Binder variants against an AbiEi antitoxin C-terminal domain-containing protein

The target is an AbiEi antitoxin C-terminal domain-containing protein from the DPANN group.

Target sequence: MNKSGIDALKRYPVFGIKDIANVLKKSREYASLVAYRLKKRGELQEIEKGKYTFESDPFVVASWIVWPSYISSWAALNYYKMTEQLPFTIHIISTRKRKKKTVYFGNAAIEFIKIRQSAFLGYRRVGYQGRGIFVAEKEKAVVDALMAKKMSLPEAAEIIKENRRKVSIRRLYCYAKNARGLLKKLRRELEG

Starting minibinder sequence: DDEDDEDDEDDEGDNSLRSILRKIARILNYFRNIYEEFLDPEDPLTIEEAEGMIEKKLRGYNRNRPVQRALRQLFQRLSRILLAQLRIIRAQQ

Here is the predicted structure of the unmutated complex.
Amino acid sequence: MNKSGIDALKRYPVFGIKDIANVLKKSREYASLVAYRLKKRGELQEIEKGKYTFESDPFVVASWIVWPSYISSWAALNYYKMTEQLPFTIHIISTRKRKKKTVYFGNAAIEFIKIRQSAFLGYRRVGYQGRGIFVAEKEKAVVDALMAKKMSLPEAAEIIKENRRKVSIRRLYCYAKNARGLLKKLRRELEG
Amino acid sequence: DDEDDEDDEDDEGDNSLRSILRKIARILNYFRNIYEEFLDPEDPLTIEEAEGMIEKKLRGYNRNRPVQRALRQLFQRLSRILLAQLRIIRAQQ
């Protein structure tokens, strides 16, 4: 196997057979052989059919499985240290349609939530363990969790109040305004 | 968009001669790659690796489809010839 080409693959958090073939300048049949050998040797893991990684941490790979996507909800809040609970489920917001909505990798479930293009905003690329990942802003993570029904309004209010110095209420309301009916409910919960 | 399922082989229901010949060519290419990797001086493919890869590929054929069943039989026969040759080469070393 071509070791320098394989080392070049390590720069990608997630890659497929096409990527292996392109990097090695070989056929897809050859790339499939390479993936098999690396997987049997324990050097490579298959996240789902045709998607491979050298990484073992689900946070590193989660936003790279489907493009475009970002980590949101409880997992993003954990990234910002606004909750100490490590989520078993990592919620990924995407505009892409998927047959399988949940993928198991490492000790986590990675759950994909499809949203409209108009709501696909309020995230950025950040550093995590020497890798780039895509994560919702603090305020958008709360809005996404509420809209996906992964968080209750009392839970959201508690997290915001406990982390008031880290959260912009103005930005929170701005994101909530674009979600039908959410702004009024959120204001009532936070200000009442 | 990498969700196009280009690896899923949309030709499963296409029984044209052209489609069948493409599938045969891919089988031959697969065995050529195994042979070339077996001869790799720096990181040779082992016979155990080749056997495991072949077994995995055989499981991928849909035996409920006549063309797929025939392709599986072809693949299996060619793999036996290949493995016998690899064992001969290894024994000469």
């Amino acid at each position: 196997m071509n070791k320098s080409g394989i080392d070049a693959l390590k720069r990608y958090p997630v890659f497929g057979i096409k990527d292996i073939a392109n990097v090695l300048k070989k056929s897809r049949e050859y790339a499939s052989l390479v993936a098999y050998r690396l997987k049997k040797r324990g050097e490579l893991q298959e996240i789902e059919k045709g998607k491979y990684t050298f990484e073992s941490d689900p946070f590193v790979v989660a936003s790279w499985i489907v493009w475009p996507s970002y980590i949101s909800s409880w997992a993003a809040l954990n990234y910002y240290k606004m909750t100490e609970q490590l989520p078993f489920t990592i919620h990924i917001i995407s505009t892409r349609k998927r047959k399988k909505k949940t993928v198991y990798f490492g000790n986590a479930a990675i759950e994909f939530i499809k949203i409209r293009q108009s709501a696909f905003l309020g995230y950025r690329r950040v550093g995590y363990q020497g890798r780039g990942i895509f994560v919702a802003e603090k305020e958008k993570a709360v809005v996404d969790a509420l809209m996906a029904k992964k968080m209750s309004l009392p839970e959201a209010a508690e997290i915001i109040k406990e982390n008031r110095r880290k959260v912009s209420i103005r930005r929170l309301y701005c994101y909530a305004k674009n979600a039908r009916g959410l702004l009024k409910k959120l204001r009532r919960e936070l200000e009442g | 968009d990498d969700e196009d399922d280009e690896d899923d082989e949309d030709d499963e229901g296409d029984n044209s001669l052209r489609s069948i010949l493409r599938k045969i060519a891919r089988i031959l290419n697969y065995f050529r790659n195994i042979y070339e990797e077996f001869l790799d001086p720096e990181d040779p493919l082992t016979i155990e690796e080749a056997e495991g890869m072949i077994e995995k590929k055989l499981r991928g054929y849909n035996r409920n489809r006549p063309v797929q069943r025939a392709l599986r039989q072809l693949f299996q026969r060619l793999s036996r010839i290949l493995l016998a040759q690899l064992r001969i080469i290894r024994a000469q070393q």

Every structure and every effect on binding described here is a computer prediction, not a measurement.

Round 1 applies D8E/D43Q to the starting design, the first template, and the pair is computed to be unfavorable. Binder D8 has no stable target contact, whereas loop residue D43 forms salt bridges with target R37 and R41. The variant cannot be placed reliably, so its contacts are unknown. Losing the charge opposite two arginines is a plausible cause, although the changes are not separated. Neither is kept.

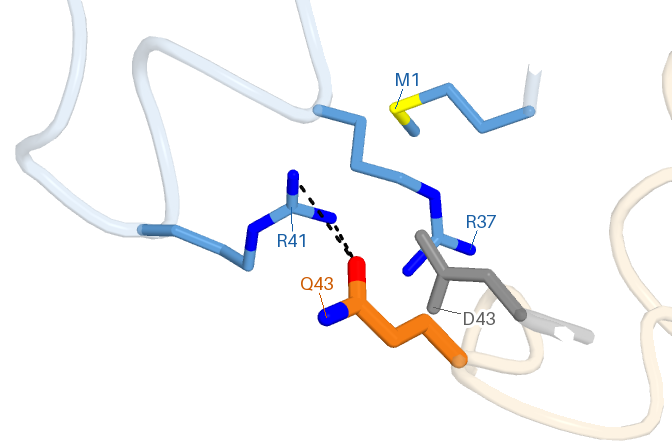
D43Q beside target M1, R37 and R41, with the old side chain in gray, the new one in orange and target residues in blue. The close-ups each come from a single predicted structure, whose polar contacts are dashed; the description keeps to bonds found in a majority of the models.

In round 2, N33A/K56D is computed to be strongly favorable and becomes the template. On binder helix 2, A33 rests against target Y30 as the asparagine did. On helix 3, D56 keeps the packing against target Y36, adds a hydrogen bond to it and removes a positive charge near target K39. The binder shifts, bringing its N29 against target E29 and its I34 against target L33, while two polar contacts with target R37 and R41 lapse. This round alone cannot apportion the gain.

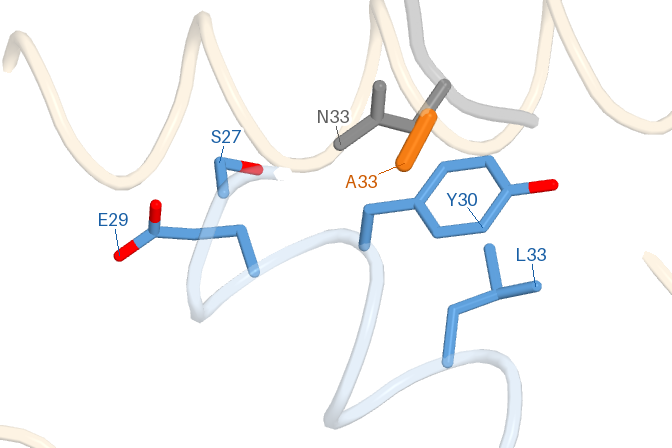
N33A with target S27, E29, Y30 and L33.

Round 3 makes the reversal D56K, which is computed to be neutral, so D56 stays. Lysine still lies against target Y36 in a shifted pose, without the hydrogen bond. That bond appears dispensable, which points to N33A as the main source of the preceding gain. A small side chain may let helix 2 settle more comfortably against target Y30.

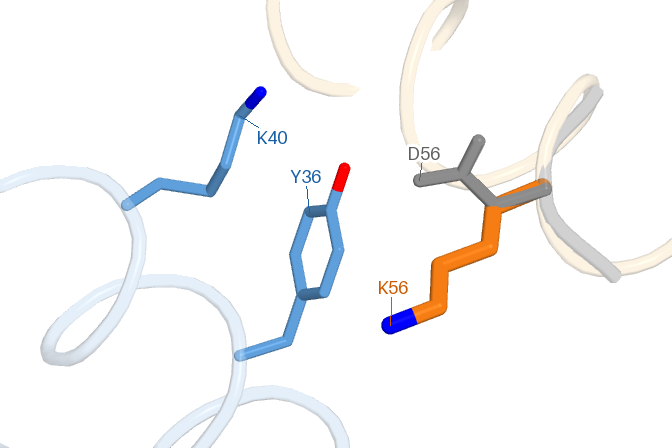
D56K with target Y36 and K40.

R26Y, in round 4, is computed to be strongly unfavorable and is dropped. In the template, R26 on helix 2 lies against target E29; with tyrosine, no dependable binding arrangement emerges. A rigid aromatic ring may fit this polar spot poorly, but there are no new contacts to confirm it.

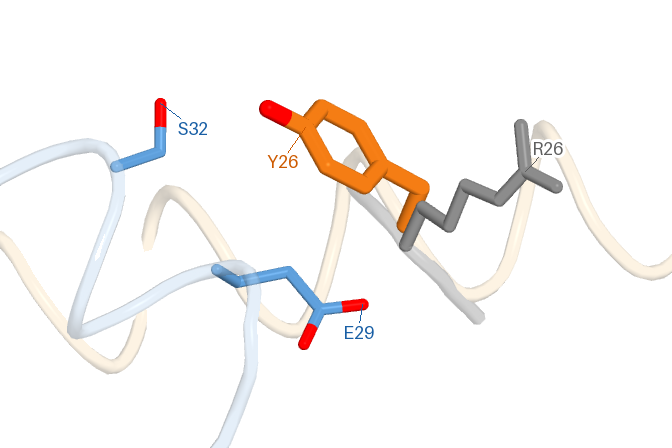
R26Y with target E29 and S32.

Round 5 introduces D2L/E37H, which is computed to be favorable, and both changes are carried forward. Binder position 2 only grazes target R96 in either form. On helix 2, E37 packs against target M1, Y30 and L33, with a hydrogen bond to Y30 and a salt bridge to R37. Histidine extends the packing to target V34 and R37 and hydrogen bonds to R37 and the Y30 backbone. Its compact, polar ring is the likelier contributor, though it is not tested alone.

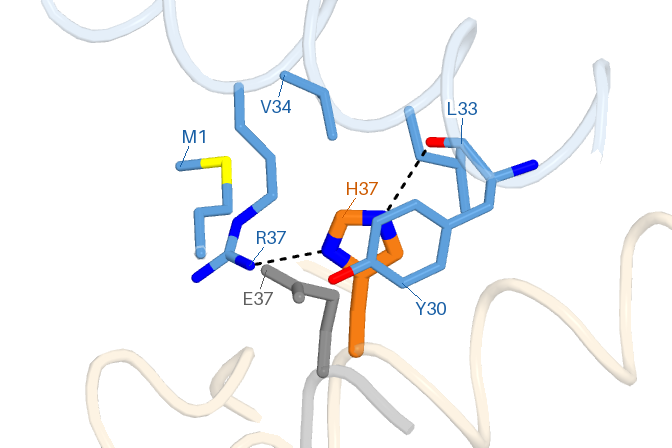
E37H among target M1, Y30, L33, V34 and R37.

For R26D/G52E in round 6, the computed effect is neutral, and the template stands. Binder R26, now only brushing target E29, becomes an acid next to that acid. On helix 3, E52 forms a salt bridge with target K40, where glycine scarcely reached target Y36. The repulsion and attraction may cancel, or both may matter little.

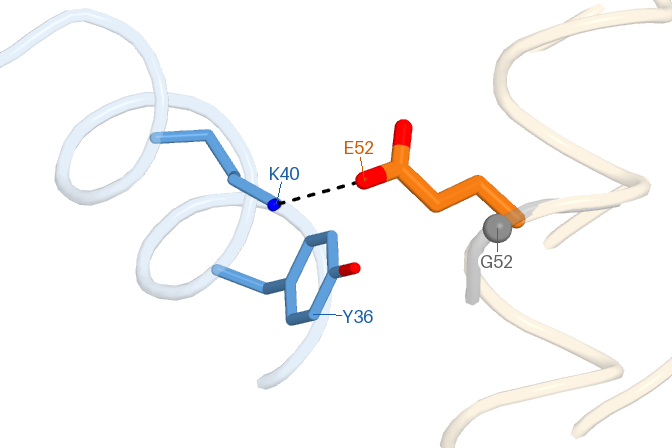
G52E with target Y36 and K40.

Round 7 tests H37Y/G52Y, a combination computed to be strongly unfavorable and not retained. Binder Y37 reaches target S27 and E29 but gives up the histidine's contacts with target M1, V34 and R37, while Y52 lies against target Y36. The binder moves, and its D40 loses a hydrogen bond to the target M1 backbone. Tyrosine may be too large for the histidine's site, although added bulk at position 52 could also contribute.

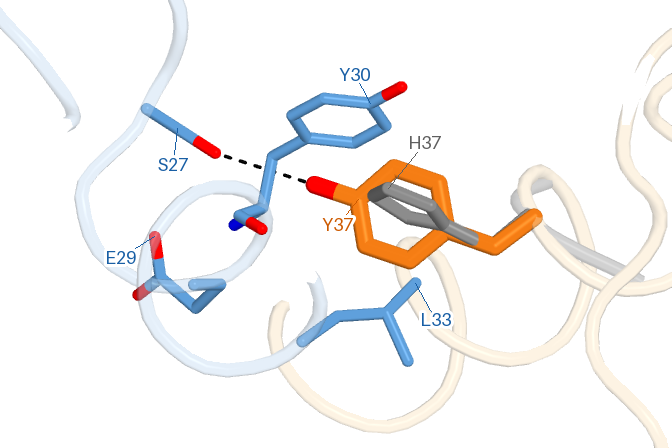
H37Y with target S27, E29, Y30 and L33, the old binder superimposed on the new pose.

In round 8, Y30F/H37N is computed to be strongly unfavorable, leaving the template unchanged. Binder position 30, on helix 2, touches target L33 with either ring. N37 keeps contact with target Y30 and L33 but loses target M1, V34 and R37, along with both of the histidine's hydrogen bonds. The contacts suggest that asparagine is too short to span this site, without excluding a cost from Y30F.

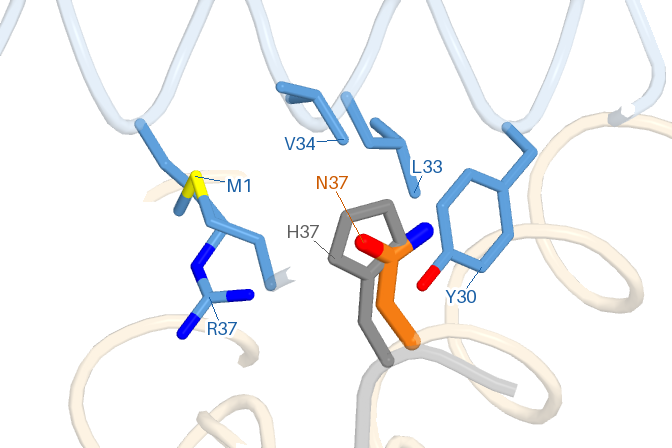
H37N among target M1, Y30, L33, V34 and R37.

The single change of round 9, M53F, is computed to be favorable and enters the template. Methionine on helix 3 lies against target Y36 and R37. Phenylalanine covers target S32, L33 and Y36, and its backbone hydrogen bonds to Y36. Binder R26 also gains a salt bridge with target E29, while three helix 2 residues ease away from target L33. The broad ring probably suits the nonpolar surface of leucine and tyrosine better than a flexible chain does.

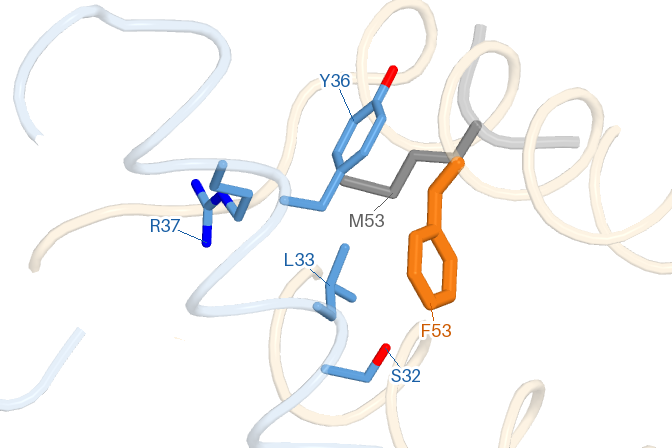
M53F with target S32, L33, Y36 and R37.

Round 10 brings L2D/Q73R, which is computed to make no appreciable difference and is not adopted. Neither binder position 2, near the N terminus, nor position 73 on helix 4 holds a lasting target contact before or after. The apparent indifference to L2 supports E37H as the useful change in round 5.

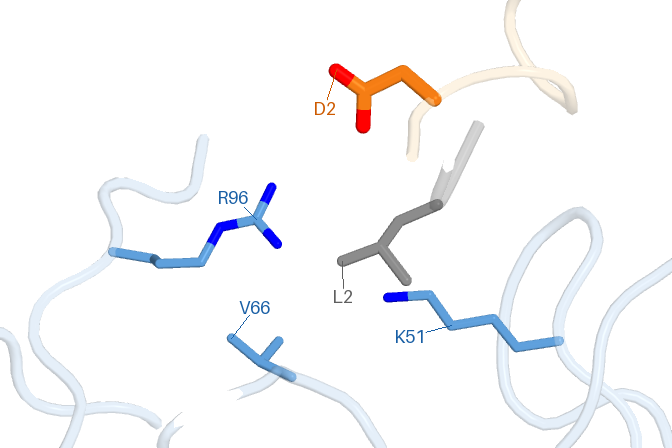
L2D with target K51, V66 and R96.

D4T/F53L follows in round 11 and is computed to be unfavorable, so the template keeps D4 and F53. Binder position 4 has no regular partner in either form. L53 still meets target L33 and Y36, but the contact with target S32 and the backbone hydrogen bond disappear as the pose shifts. The smaller side chain probably covers this patch less fully, in keeping with the comparison between methionine and phenylalanine.

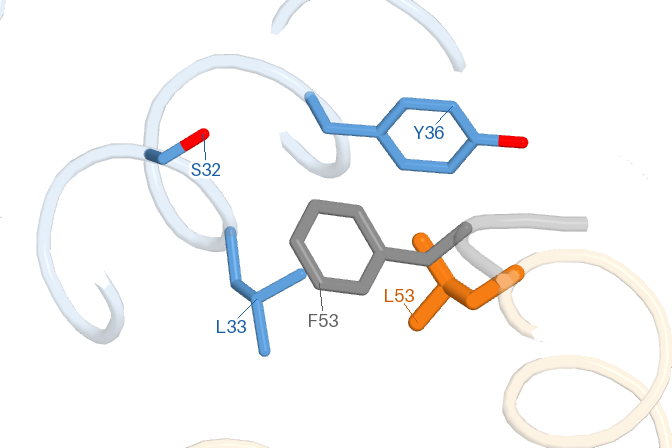
F53L with target S32, L33 and Y36.

In round 12, L45F is computed to be unfavorable and is set aside. Leucine, in the loop between binder helices 2 and 3, sits against target L33 and R37. Phenylalanine reaches target Y36 as well, but binder R26, H37 and E49 lose their packing against target E29, M1 and R37, respectively. The larger ring seems to win its extra contact at the expense of the wider fit.

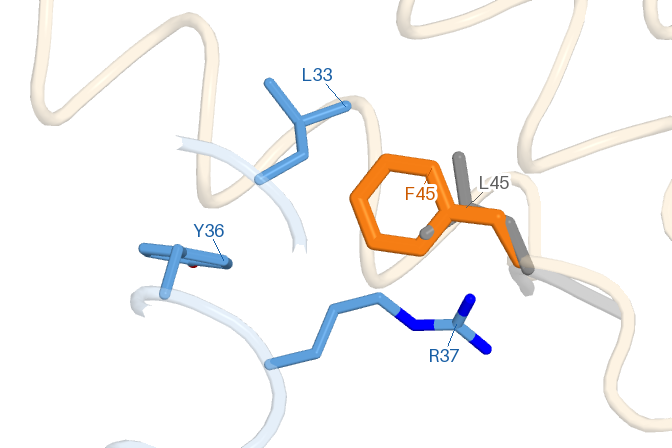
L45F with target L33, Y36 and R37.

Round 13 combines L2A/A33I, and the result is computed to be unfavorable; neither change is kept. Binder A2 merely skims target R96. I33 adds target L33 to the alanine's contacts with target E29 and Y30. However, binder E36 parts from target Y30, and H37 loses both its packing against target M1 and its bond to the target Y30 backbone. As with asparagine, a side chain larger than alanine may keep helix 2 from seating well.

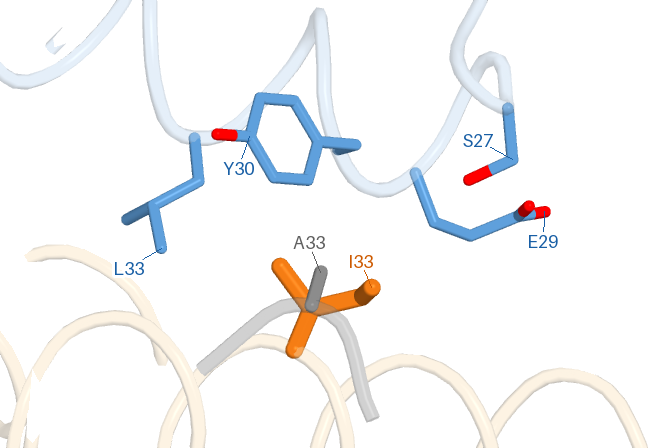
A33I with target S27, E29, Y30 and L33.

With I34L/E48R in round 14, the outcome is computed to be neutral, and the template remains. On helix 2, leucine packs against target L33, which isoleucine hardly reached, while position 48 on helix 3 has no persistent target contact with either charge. The added nonpolar contact brings no evident benefit.

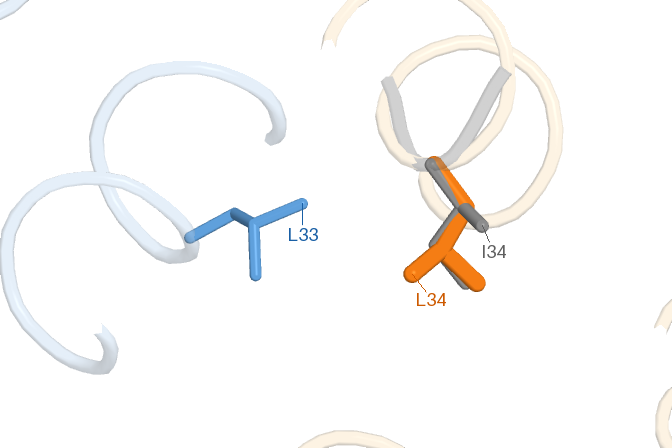
I34L with target L33.

Round 15 examines H37E/Y61F, which is computed to be about equal to the template and does not replace it. Binder loop position 61 stays off the interface. Glutamate loses target V34 but retains packing against target M1, Y30 and L33, with a hydrogen bond to Y30 and a salt bridge to R37. Binder N29 and E36 gain polar contacts with target E29 and K26, respectively. The advantage inferred for histidine in round 5 may therefore depend on the surrounding sequence, which now includes F53.

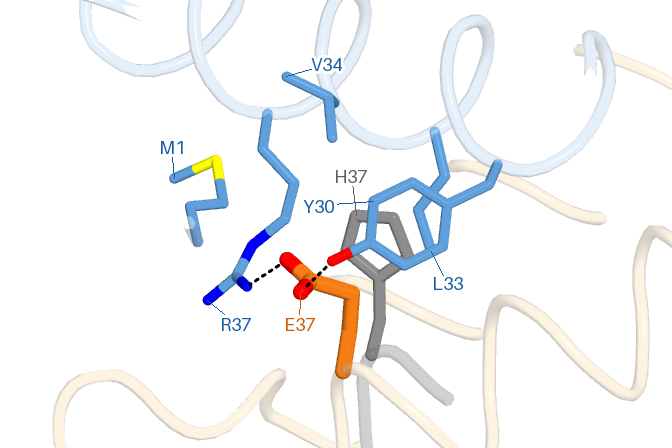
H37E among target M1, Y30, L33, V34 and R37.

D8I, the change in round 16, is computed to be neutral and is not carried forward. Aspartate on binder helix 1 makes only glancing contact with target R28, and isoleucine makes none that lasts. Tolerance of so different a side chain suggests that D43Q, more than D8E, accounts for round 1.

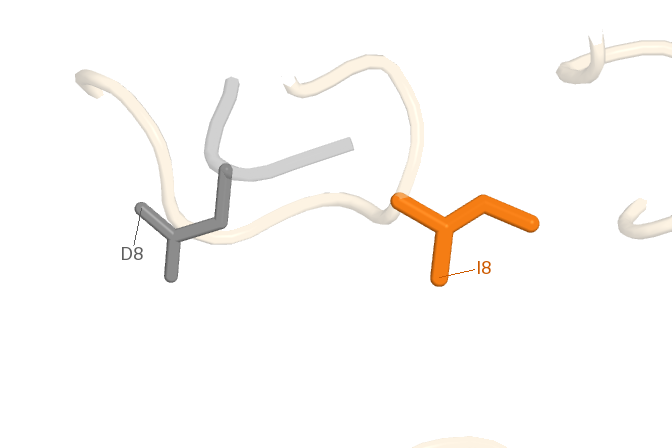
D8I, with the old binder superimposed on the new pose and no target residue near enough to draw.

In round 17, Y30E/I34Q is computed to be unfavorable, and the template holds. Binder E30 lies against target E29 as the tyrosine did, and Q34 meets target L33. The pose moves, separating binder R26 from target E29 and F53 from target S32. An acid beside an acid and a polar amide against leucine are both plausible liabilities, and their effects cannot be separated here.

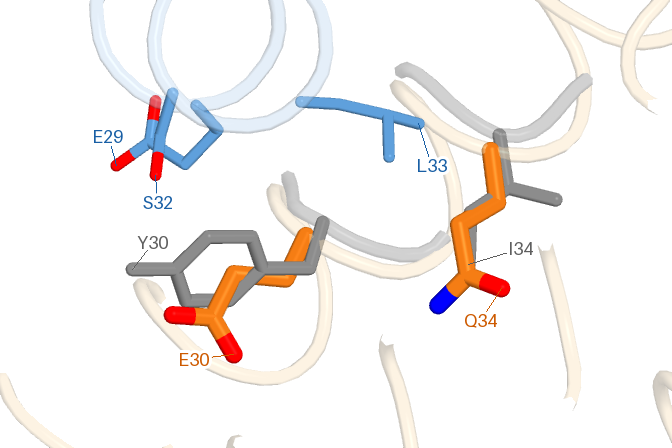
Y30E/I34Q with target E29, S32 and L33.

Round 18 makes the change R26P, whose effect is computed to be neutral, so R26 stays. Proline gives up the salt bridge with target E29 and hardly reaches that residue in the shifted pose. The salt bridge thus appears optional, and loss of arginine alone is unlikely to explain the result for tyrosine in round 4.

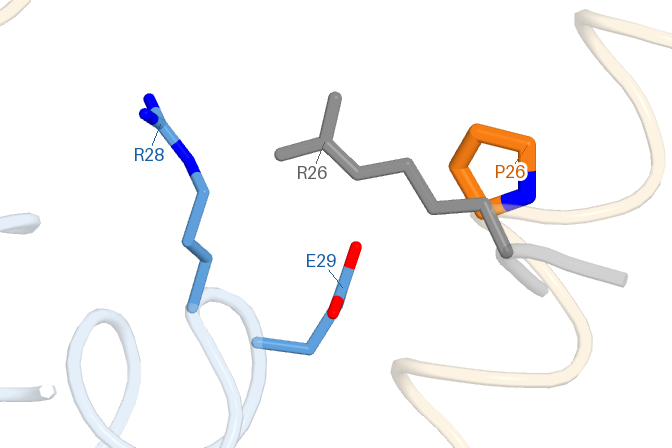
R26P with target R28 and E29.

The best design overall is the template from round 9, which carries D2L/N33A/E37H/M53F/K56D. It is computed to be strongly favorable relative to the start, and its interface is predicted with confidence.

Final sequence: DLEDDEDDEDDEGDNSLRSILRKIARILNYFRAIYEHFLDPEDPLTIEEAEGFIEDKLRGYNRNRPVQRALRQLFQRLSRILLAQLRIIRAQQ

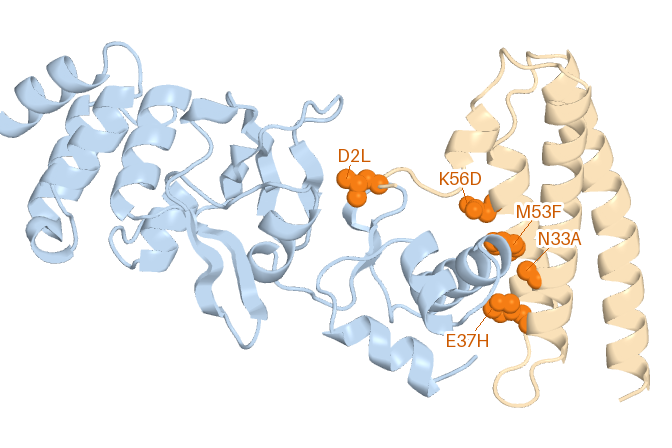
The final complex, with the target in pale blue, the binder in pale orange and side chains that differ from the start as orange spheres.

The predictions favor a binder that covers the target helix running from E29 to R41 with helices 2 and 3 and the loop between them. Binder position 33 does best with a small side chain, alanine, against target E29 and Y30. Position 37 favors a residue that both packs against target M1, Y30 and L33 and makes a polar link to target R37, as histidine and glutamate do. At position 53, phenylalanine across target S32, L33 and Y36 is preferred to methionine or leucine, whereas position 45 prefers leucine to phenylalanine. Acidic binder residues D43 and E49 pair with target R37 and R41, although D43 is changed only in combination and E49 is never varied.

The predictions argue against extra bulk at binder positions 33 and 45 and against tyrosine at 26. With less certainty, because the changes come in pairs, they also disfavor tyrosine or asparagine at 37, loss of the charge at 43, and glutamate at 30 together with glutamine at 34. Positions 2, 8, 48, 56, 61 and 73 appear tolerant of substitution. Across the series, an added contact is not enough to improve predicted binding, and the fit around positions 33, 37 and 53 appears to matter most.